# Side-chain replacements in a nanobody against a Clostridiales catalase

Target, catalase from a Clostridiales bacterium (possibly a single domain): MNILKKIAKHTMLVTEHRWYVFKLSIKAGIPFRGLIHDLSKFSPIEFVESVKYYNGKRSPINVCIEEKGYSLAWLHHKGINKHHLEYWENCANGTREGAFLPYKYMVEMICDKIAAGMAYNKNSWTTSQPLDYWLNIEKIKPTVVHPAANMYIETVFQNLAEHGIKATINPKYLKQTYNNIAKEFNLTK

Starting nanobody, numbered sequentially like the target: QVQLVESGGGLVQAGGSLRLSCAASGSTSDIRYMGWYRQAPGKQRDFLAVIHIGGNAYYADSVKGRFTISRDNAKNTAYLQMNSLKVEDTAVYYCAAYDLASPMERYWGQGTQVTVSS

This is the structural model for those sequences.
Amino acid sequence: MNILKKIAKHTMLVTEHRWYVFKLSIKAGIPFRGLIHDLSKFSPIEFVESVKYYNGKRSPINVCIEEKGYSLAWLHHKGINKHHLEYWENCANGTREGAFLPYKYMVEMICDKIAAGMAYNKNSWTTSQPLDYWLNIEKIKPTVVHPAANMYIETVFQNLAEHGIKATINPKYLKQTYNNIAKEFNLTK
Amino acid sequence: QVQLVESGGGLVQAGGSLRLSCAASGSTSDIRYMGWYRQAPGKQRDFLAVIHIGGNAYYADSVKGRFTISRDNAKNTAYLQMNSLKVEDTAVYYCAAYDLASPMERYWGQGTQVTVSS
């Protein structure tokens, strides 16, 4: 595949993902976060690497990590995008700990995970897919995550599985659930 | 339905240690979180610690470094190891559980008294 074709296909995939996130973000009441979601993927450090390692089958970041042991695109991406759990990873005190995300970045992350599942599964996607995927990846490759953030993810994805998008991806439910969990963990100031 | 039974409370001198246990029974297959709270006379119930089924724990600042939460998933039991106890740790200690089948509900134990004497 020539370089111009890789540029076009990678750009299409990023734009399609951002469109799914934007549609969900409108429903969730965070349209500005949705609008600017993943714009860093067009920065030179992220874009050039992702085109270089584009193969049409897997994430260019994962291909790069397998070949080089690291990805500059990933390091940049997680370092500036607050909707990623890895942004909130604290490595102080000799341990890796997750911090609790502010509301709008938590909800952007929820939309991002749903959108990724929709794009990957297409017509096979079900409202149970985000929960099933999250619990499965926990067993294989545990993410460093604050227990309150993990409780939010599991609670929201359980409600999505049982009650669907309208009952879950709306500002009232998302905010009430966030505030209730934050209060339980004494994270409200 | 899940039932929680705390044990291991009692009287201990300041500077001492105590280990609380919380055994869960009933429909326990989906208990994702177990936690410990306490309530001193005339005060609201305070969060102390919580542990996820995967082993990740979080502590309130007031007990971090002195208390350790753990769990044995095979026994559906959570533990709270309390070291360097102070008189202000005197309270009724409650176990709580959360599962995915009832994500907005919390199950509570009956409480166990911990008294720290000077």

The structures and binding effects described here are model predictions, and experiments might show something different.

## 1. Y98P

Computationally, the Y98P mutant bound less favorably than the starting design. Y98, in the binder's CDR3, had packed against target M151, and with proline there the complex could not be modelled reliably. Proline removes the aromatic ring and restricts the backbone, and either change may have unsettled the loop. The starting design remained the current lead.

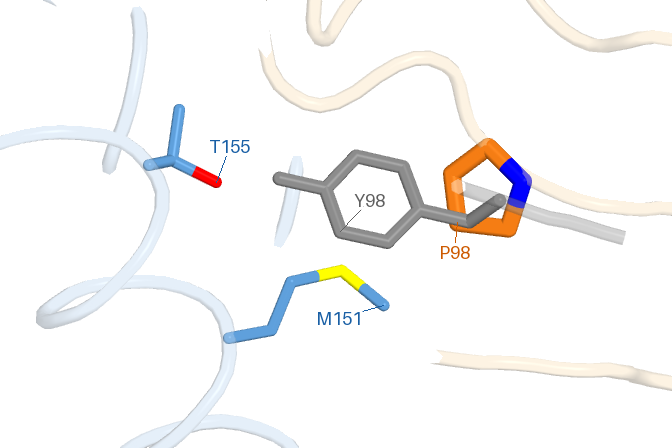
Y98P near target M151 and T155, with the old side chain gray, the new one orange and target residues blue. Only one of the repeated predictions is pictured each time, with dashes for its possible hydrogen bonds; the text counts only contacts that most of the models share.

## 2. L100P

Our model estimated that L100P left binding about unchanged. The CDR3 leucine had only grazed target L135, E154, Q158 and E162, and proline similarly brushed E154, T155 and Q158. Binder Y37 and A101 gained packing on target E184 and Q158, respectively. With so little contact, position 100 probably had little to lose. The replacement was not kept.

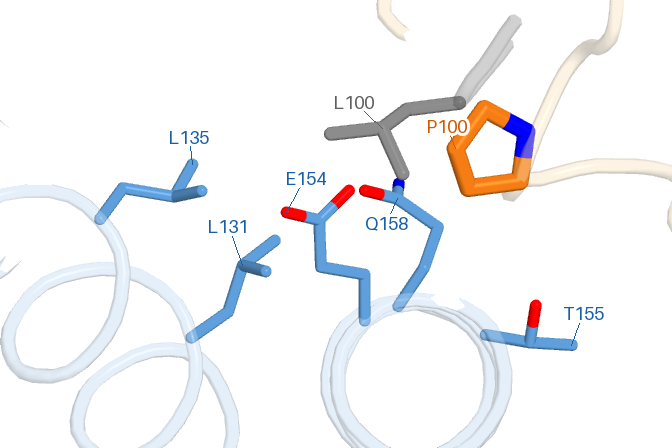
L100P with target L131, L135, E154, T155 and Q158.

## 3. I53P

I53P appeared inconsequential for predicted binding. This CDR2 isoleucine had made only glancing contact with target E138, and proline made no lasting contact, suggesting that the side chain contributed little. The current lead stood.

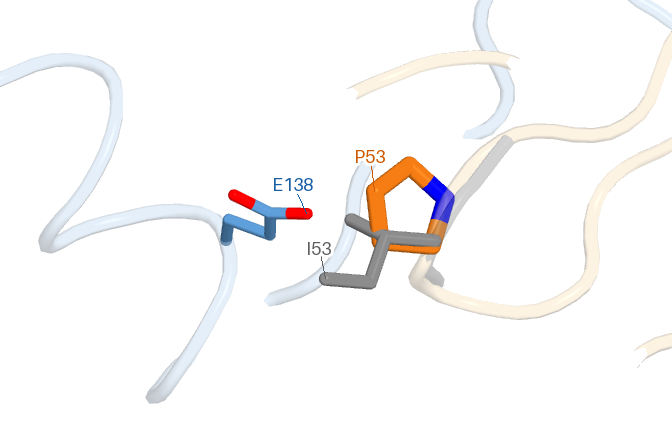
I53P beside target E138.

## 4. Y58Q

The Y58Q mutant was computed to bind comparably to the current lead. Y58, in CDR2, had rested against target H146, P147, F185 and L187. Glutamine kept the packing on H146 and P147 and hydrogen-bonded to H146, but no longer reached F185 or L187. The aromatic ring therefore seemed dispensable, although this mutant was not adopted.

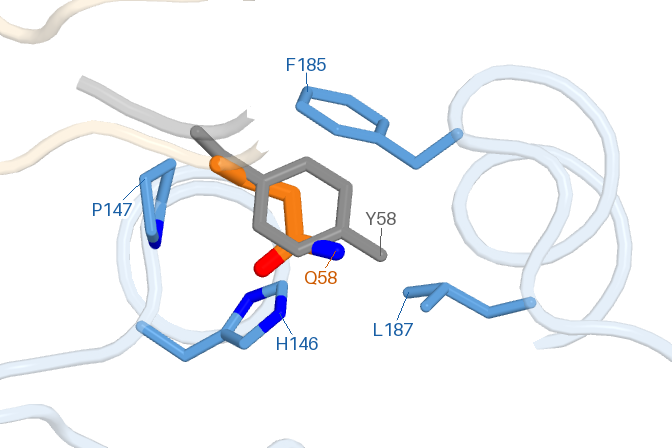
Y58Q with target H146, P147, F185 and L187.

## 5. Y58A

Our model estimated that Y58A greatly boosted binding. Alanine also kept target H146 and P147 while giving up F185 and L187. Elsewhere, binder V50 gained packing on target P147, H52 packed on target N150, and the hydrogen bond to target E154 passed from binder H52 to Y33.

Since glutamine had shed the same contacts without benefit, small size was the likely advantage: a methyl group may have let the neighboring residues settle more snugly around the target. This mutant became the current lead.

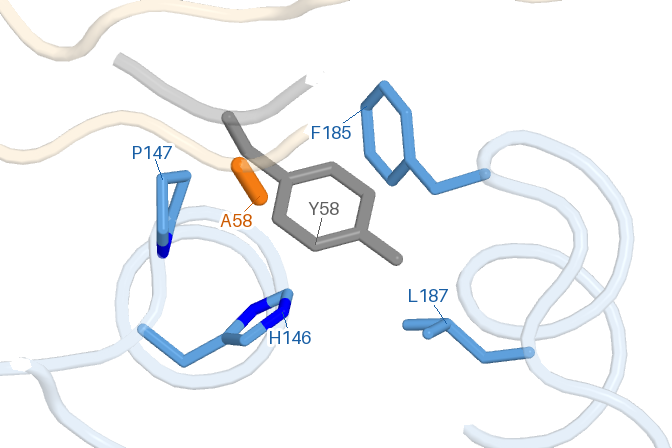
Y58A with target H146, P147, F185 and L187.

## 6. L100D

L100D appeared detrimental to predicted binding. In the current lead, L100 packed against target E154, whereas aspartate found no stable partner. Binder R32 lost packing on E154, and Y33 and N56 lost theirs on target P147, although P103 gained contact with target M151. Because proline had been tolerated here, the likely problem was a negative charge beside the acidic E154. The replacement was discarded.

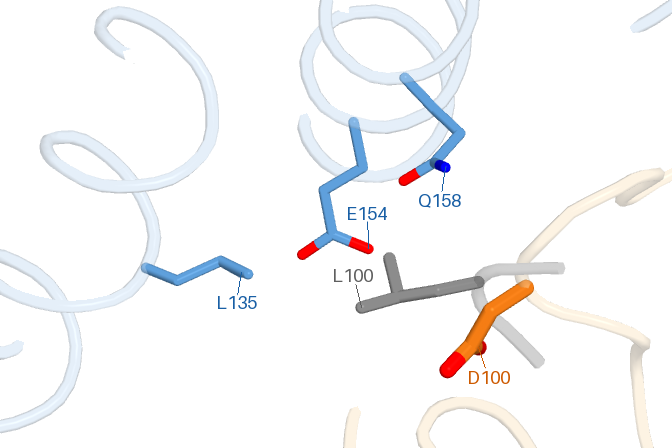
L100D with target L135, E154 and Q158.

## 7. Y98R

In the calculations, the Y98R mutant bound about as well as the current lead. Tyrosine had packed on target M151 and F185 and hydrogen-bonded to E184. Arginine kept M151, lost F185, and formed a salt bridge and packing with E184. Binder M104 gained packing, while R32, Y33 and F47 each lost some. These changes may have cancelled out, and tyrosine stayed.

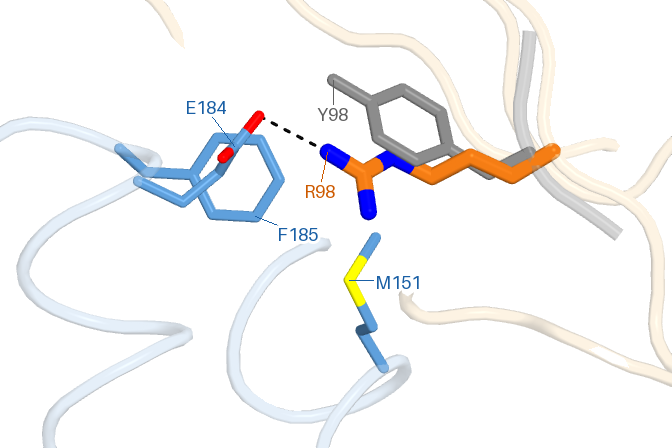
Y98R with target M151, E184 and F185.

## 8. R106K

Our model estimated that R106K strengthened binding. At this CDR3 position, both arginine and lysine packed against target E184 and formed a salt bridge with it. Binder Y33 exchanged its hydrogen bond to target N150 for packing, R32 lost packing on target E154, and Y98 lost its hydrogen bond to E184. These contacts did not readily explain the gain. The mutant, now Y58A/R106K, became the current lead.

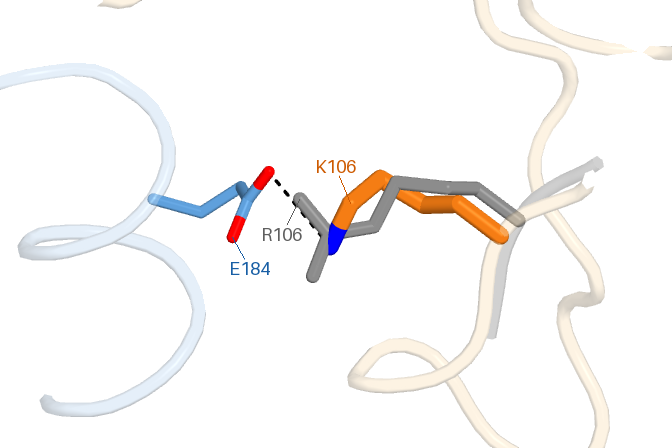
R106K beside target E184.

## 9. M104L

M104L appeared to make little difference to predicted binding. The CDR3 methionine had leaned on target N180, while leucine lay against M151 and I181, and binder R32 regained packing on target E154. One hydrophobic side chain seemed to serve as well as the other, and methionine was retained.

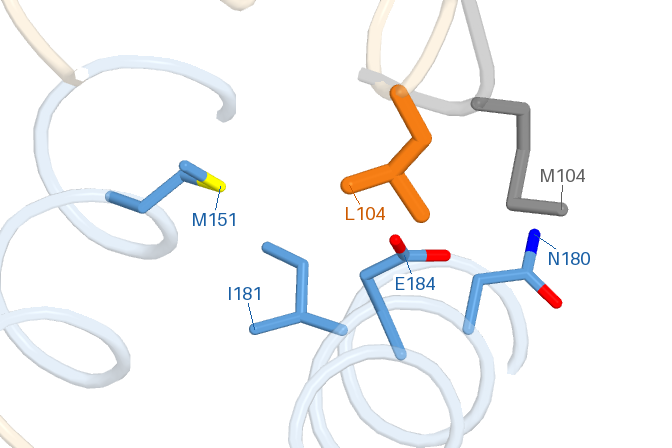
M104L with target M151, N180, I181 and E184.

## 10. Y98W

Computationally, the Y98W mutant bound on a par with the current lead. Tryptophan covered target M151 and F185 just as tyrosine had, while binder Y33 returned from packing on target N150 to hydrogen bonding with it. The larger ring apparently fitted but found no new partner, and it was not carried forward.

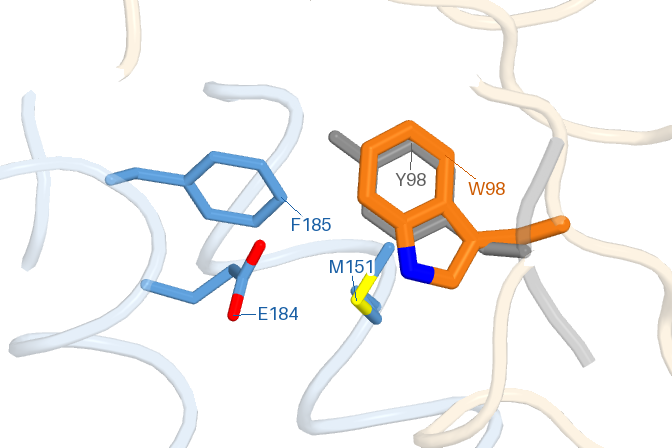
Y98W with target M151, E184 and F185.

## 11. R32D

Our model estimated that R32D sharply diminished binding. R32, in CDR1, had formed salt bridges with target E138 and E154, and the aspartate mutant had no dependable bound arrangement. Reversing the charge presumably turned attraction to these glutamates into repulsion. The current lead kept its arginine.

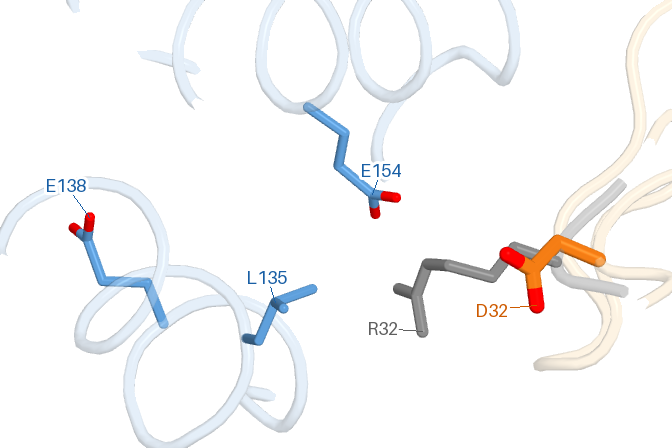
R32D with target L135, E138 and E154.

## 12. Y33W

Y33W appeared highly detrimental to predicted binding. This CDR1 tyrosine had packed against target P147, N150, M151 and E154, hydrogen-bonding to E154 and to the backbone of N150 and M151. Tryptophan preserved the packing and the E154 bond but lost the backbone bonds. Binder F47, V50 and H52 also lost packing, while M104 gained some.

The site probably depended on tyrosine's hydroxyl and dimensions, which the bulkier indole could not reproduce. The replacement was dropped.

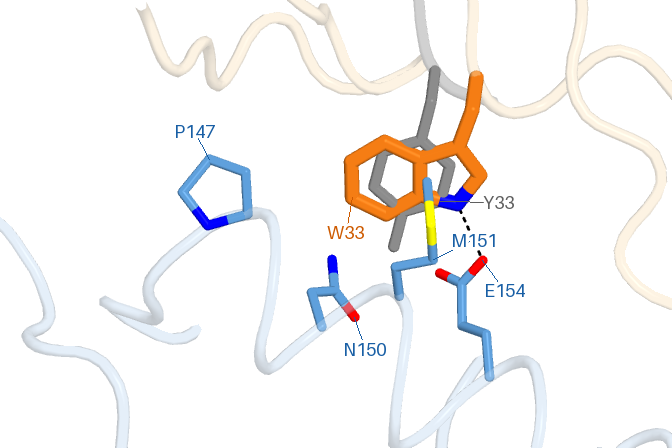
Y33W with target P147, N150, M151 and E154.

## 13. L100V

The L100V mutant was predicted to bind much like the current lead. Valine maintained leucine's packing on target E154, and its backbone hydrogen-bonded to target T155. The added bond brought no evident advantage, so leucine stayed.

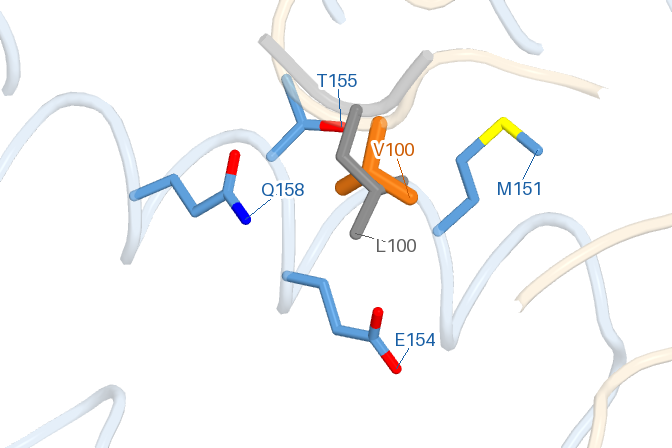
L100V with target M151, E154, T155 and Q158.

## 14. H52Q

Our model estimated that H52Q weakened binding. The CDR2 histidine had hydrogen-bonded to target E138 and N150 and packed on N150, but glutamine retained only the packing. Binder Y33 lost packing on N150 and target E154, and new hydrogen bonds from Y33 and Y98 did not compensate. The rigid imidazole may have positioned its polar atoms better than a flexible amide could. Histidine was kept.

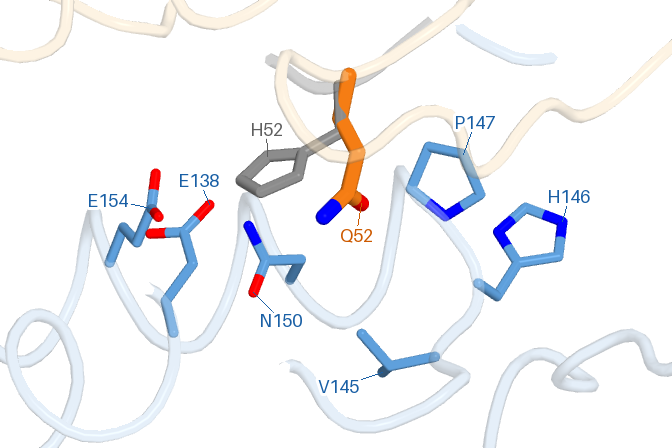
H52Q with target E138, V145, H146, P147, N150 and E154.

## 15. L100I

L100I appeared neutral for predicted binding. Where leucine had packed on target E154, isoleucine merely skimmed E154, T155 and Q158. As with proline and valine, the exact shape of a nonpolar side chain seemed unimportant here. The current lead was unchanged.

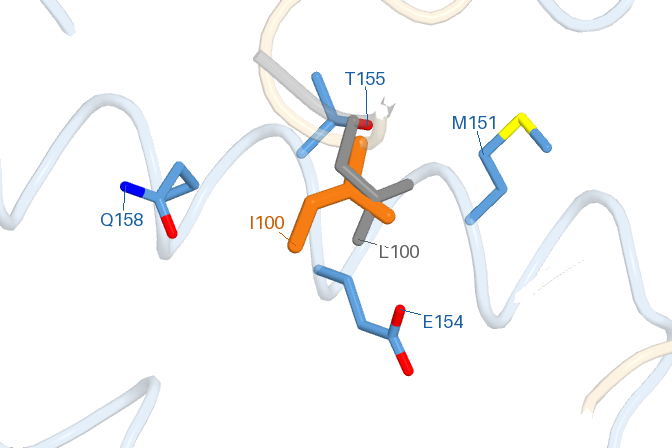
L100I with target M151, E154, T155 and Q158.

## 16. P103K

Computationally, the P103K mutant bound comparably to the current lead. The CDR3 proline had rested on target T155, while lysine held no consistent contact. That packing was probably peripheral, and the added positive charge found no partner. The replacement was not adopted.

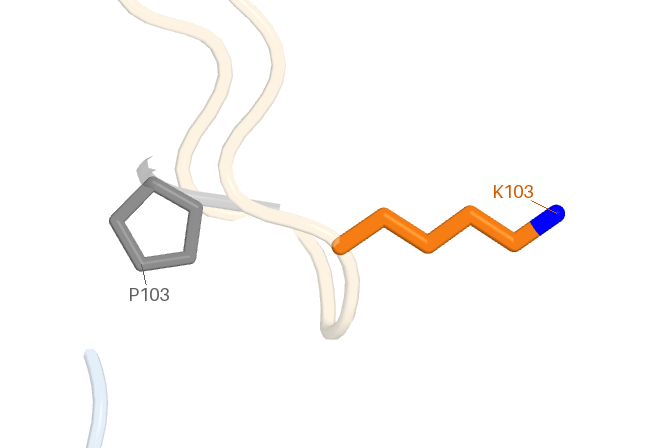
P103K with the old binder laid onto the new pose, and no target residue near enough to be drawn.

## 17. Y98F

Our model estimated that Y98F did not appreciably change binding. Phenylalanine kept the packing on target M151 and F185 and added E184, while the salt bridge from binder framework K64 to target E97 disappeared. The hydroxyl thus seemed expendable at position 98. The current lead again stood.

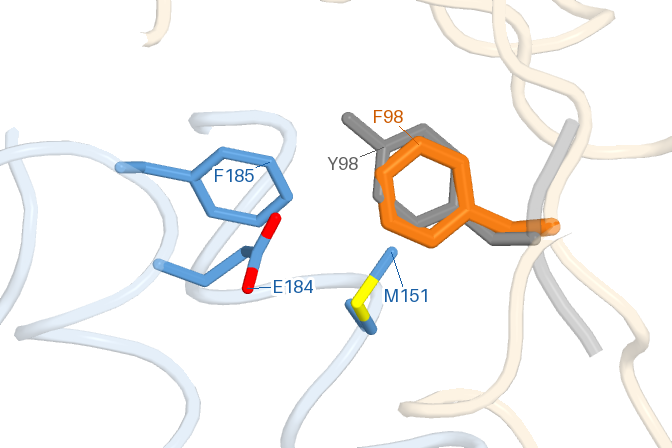
Y98F with target M151, E184 and F185.

## The resulting design

The best design was Y58A/R106K, which had a confidently modelled interface and was predicted to bind far better than the starting nanobody.

Its sequence: QVQLVESGGGLVQAGGSLRLSCAASGSTSDIRYMGWYRQAPGKQRDFLAVIHIGGNAAYADSVKGRFTISRDNAKNTAYLQMNSLKVEDTAVYYCAAYDLASPMEKYWGQGTQVTVSS

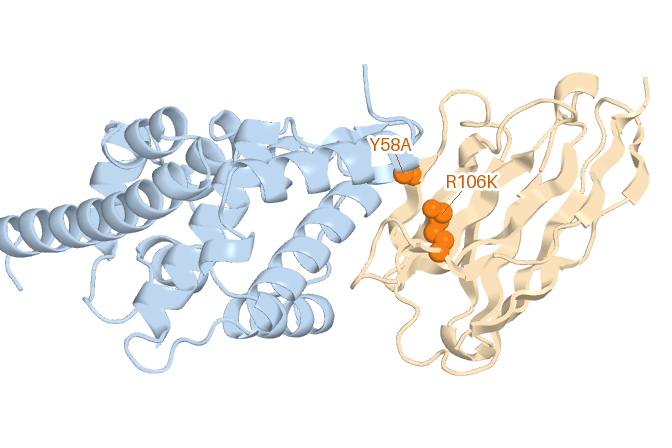
The whole final complex, with the target pale blue, the binder pale orange and the side chains that differ from the start as orange spheres.

## What this target wants from a binder

The predictions favored a precise fit in CDR1 and CDR2. Binder position 32 suited a positive side chain, arginine, between target E138 and E154. Position 33 called for tyrosine, packed along target P147, N150, M151 and E154 and bonded to the helix backbone. Position 52 suited histidine, hydrogen-bonded to target E138 and N150, and position 58 did best with a small alanine against target H146 and P147.

In CDR3, lysine was preferred to arginine at 106, opposite target E184. Position 98 accepted aromatic rings or arginine, all large enough to pack on target M151. Position 100 tolerated varied nonpolar residues, and the replacements tried at 103, 104 and CDR2 position 53 mattered little. Binder Y37, F47, V50 and N56 also contacted the target but were never varied.

The predictions argued against negative charge at binder positions 32 and 100 near the target's glutamates, tryptophan at 33, glutamine at 52 and proline at 98.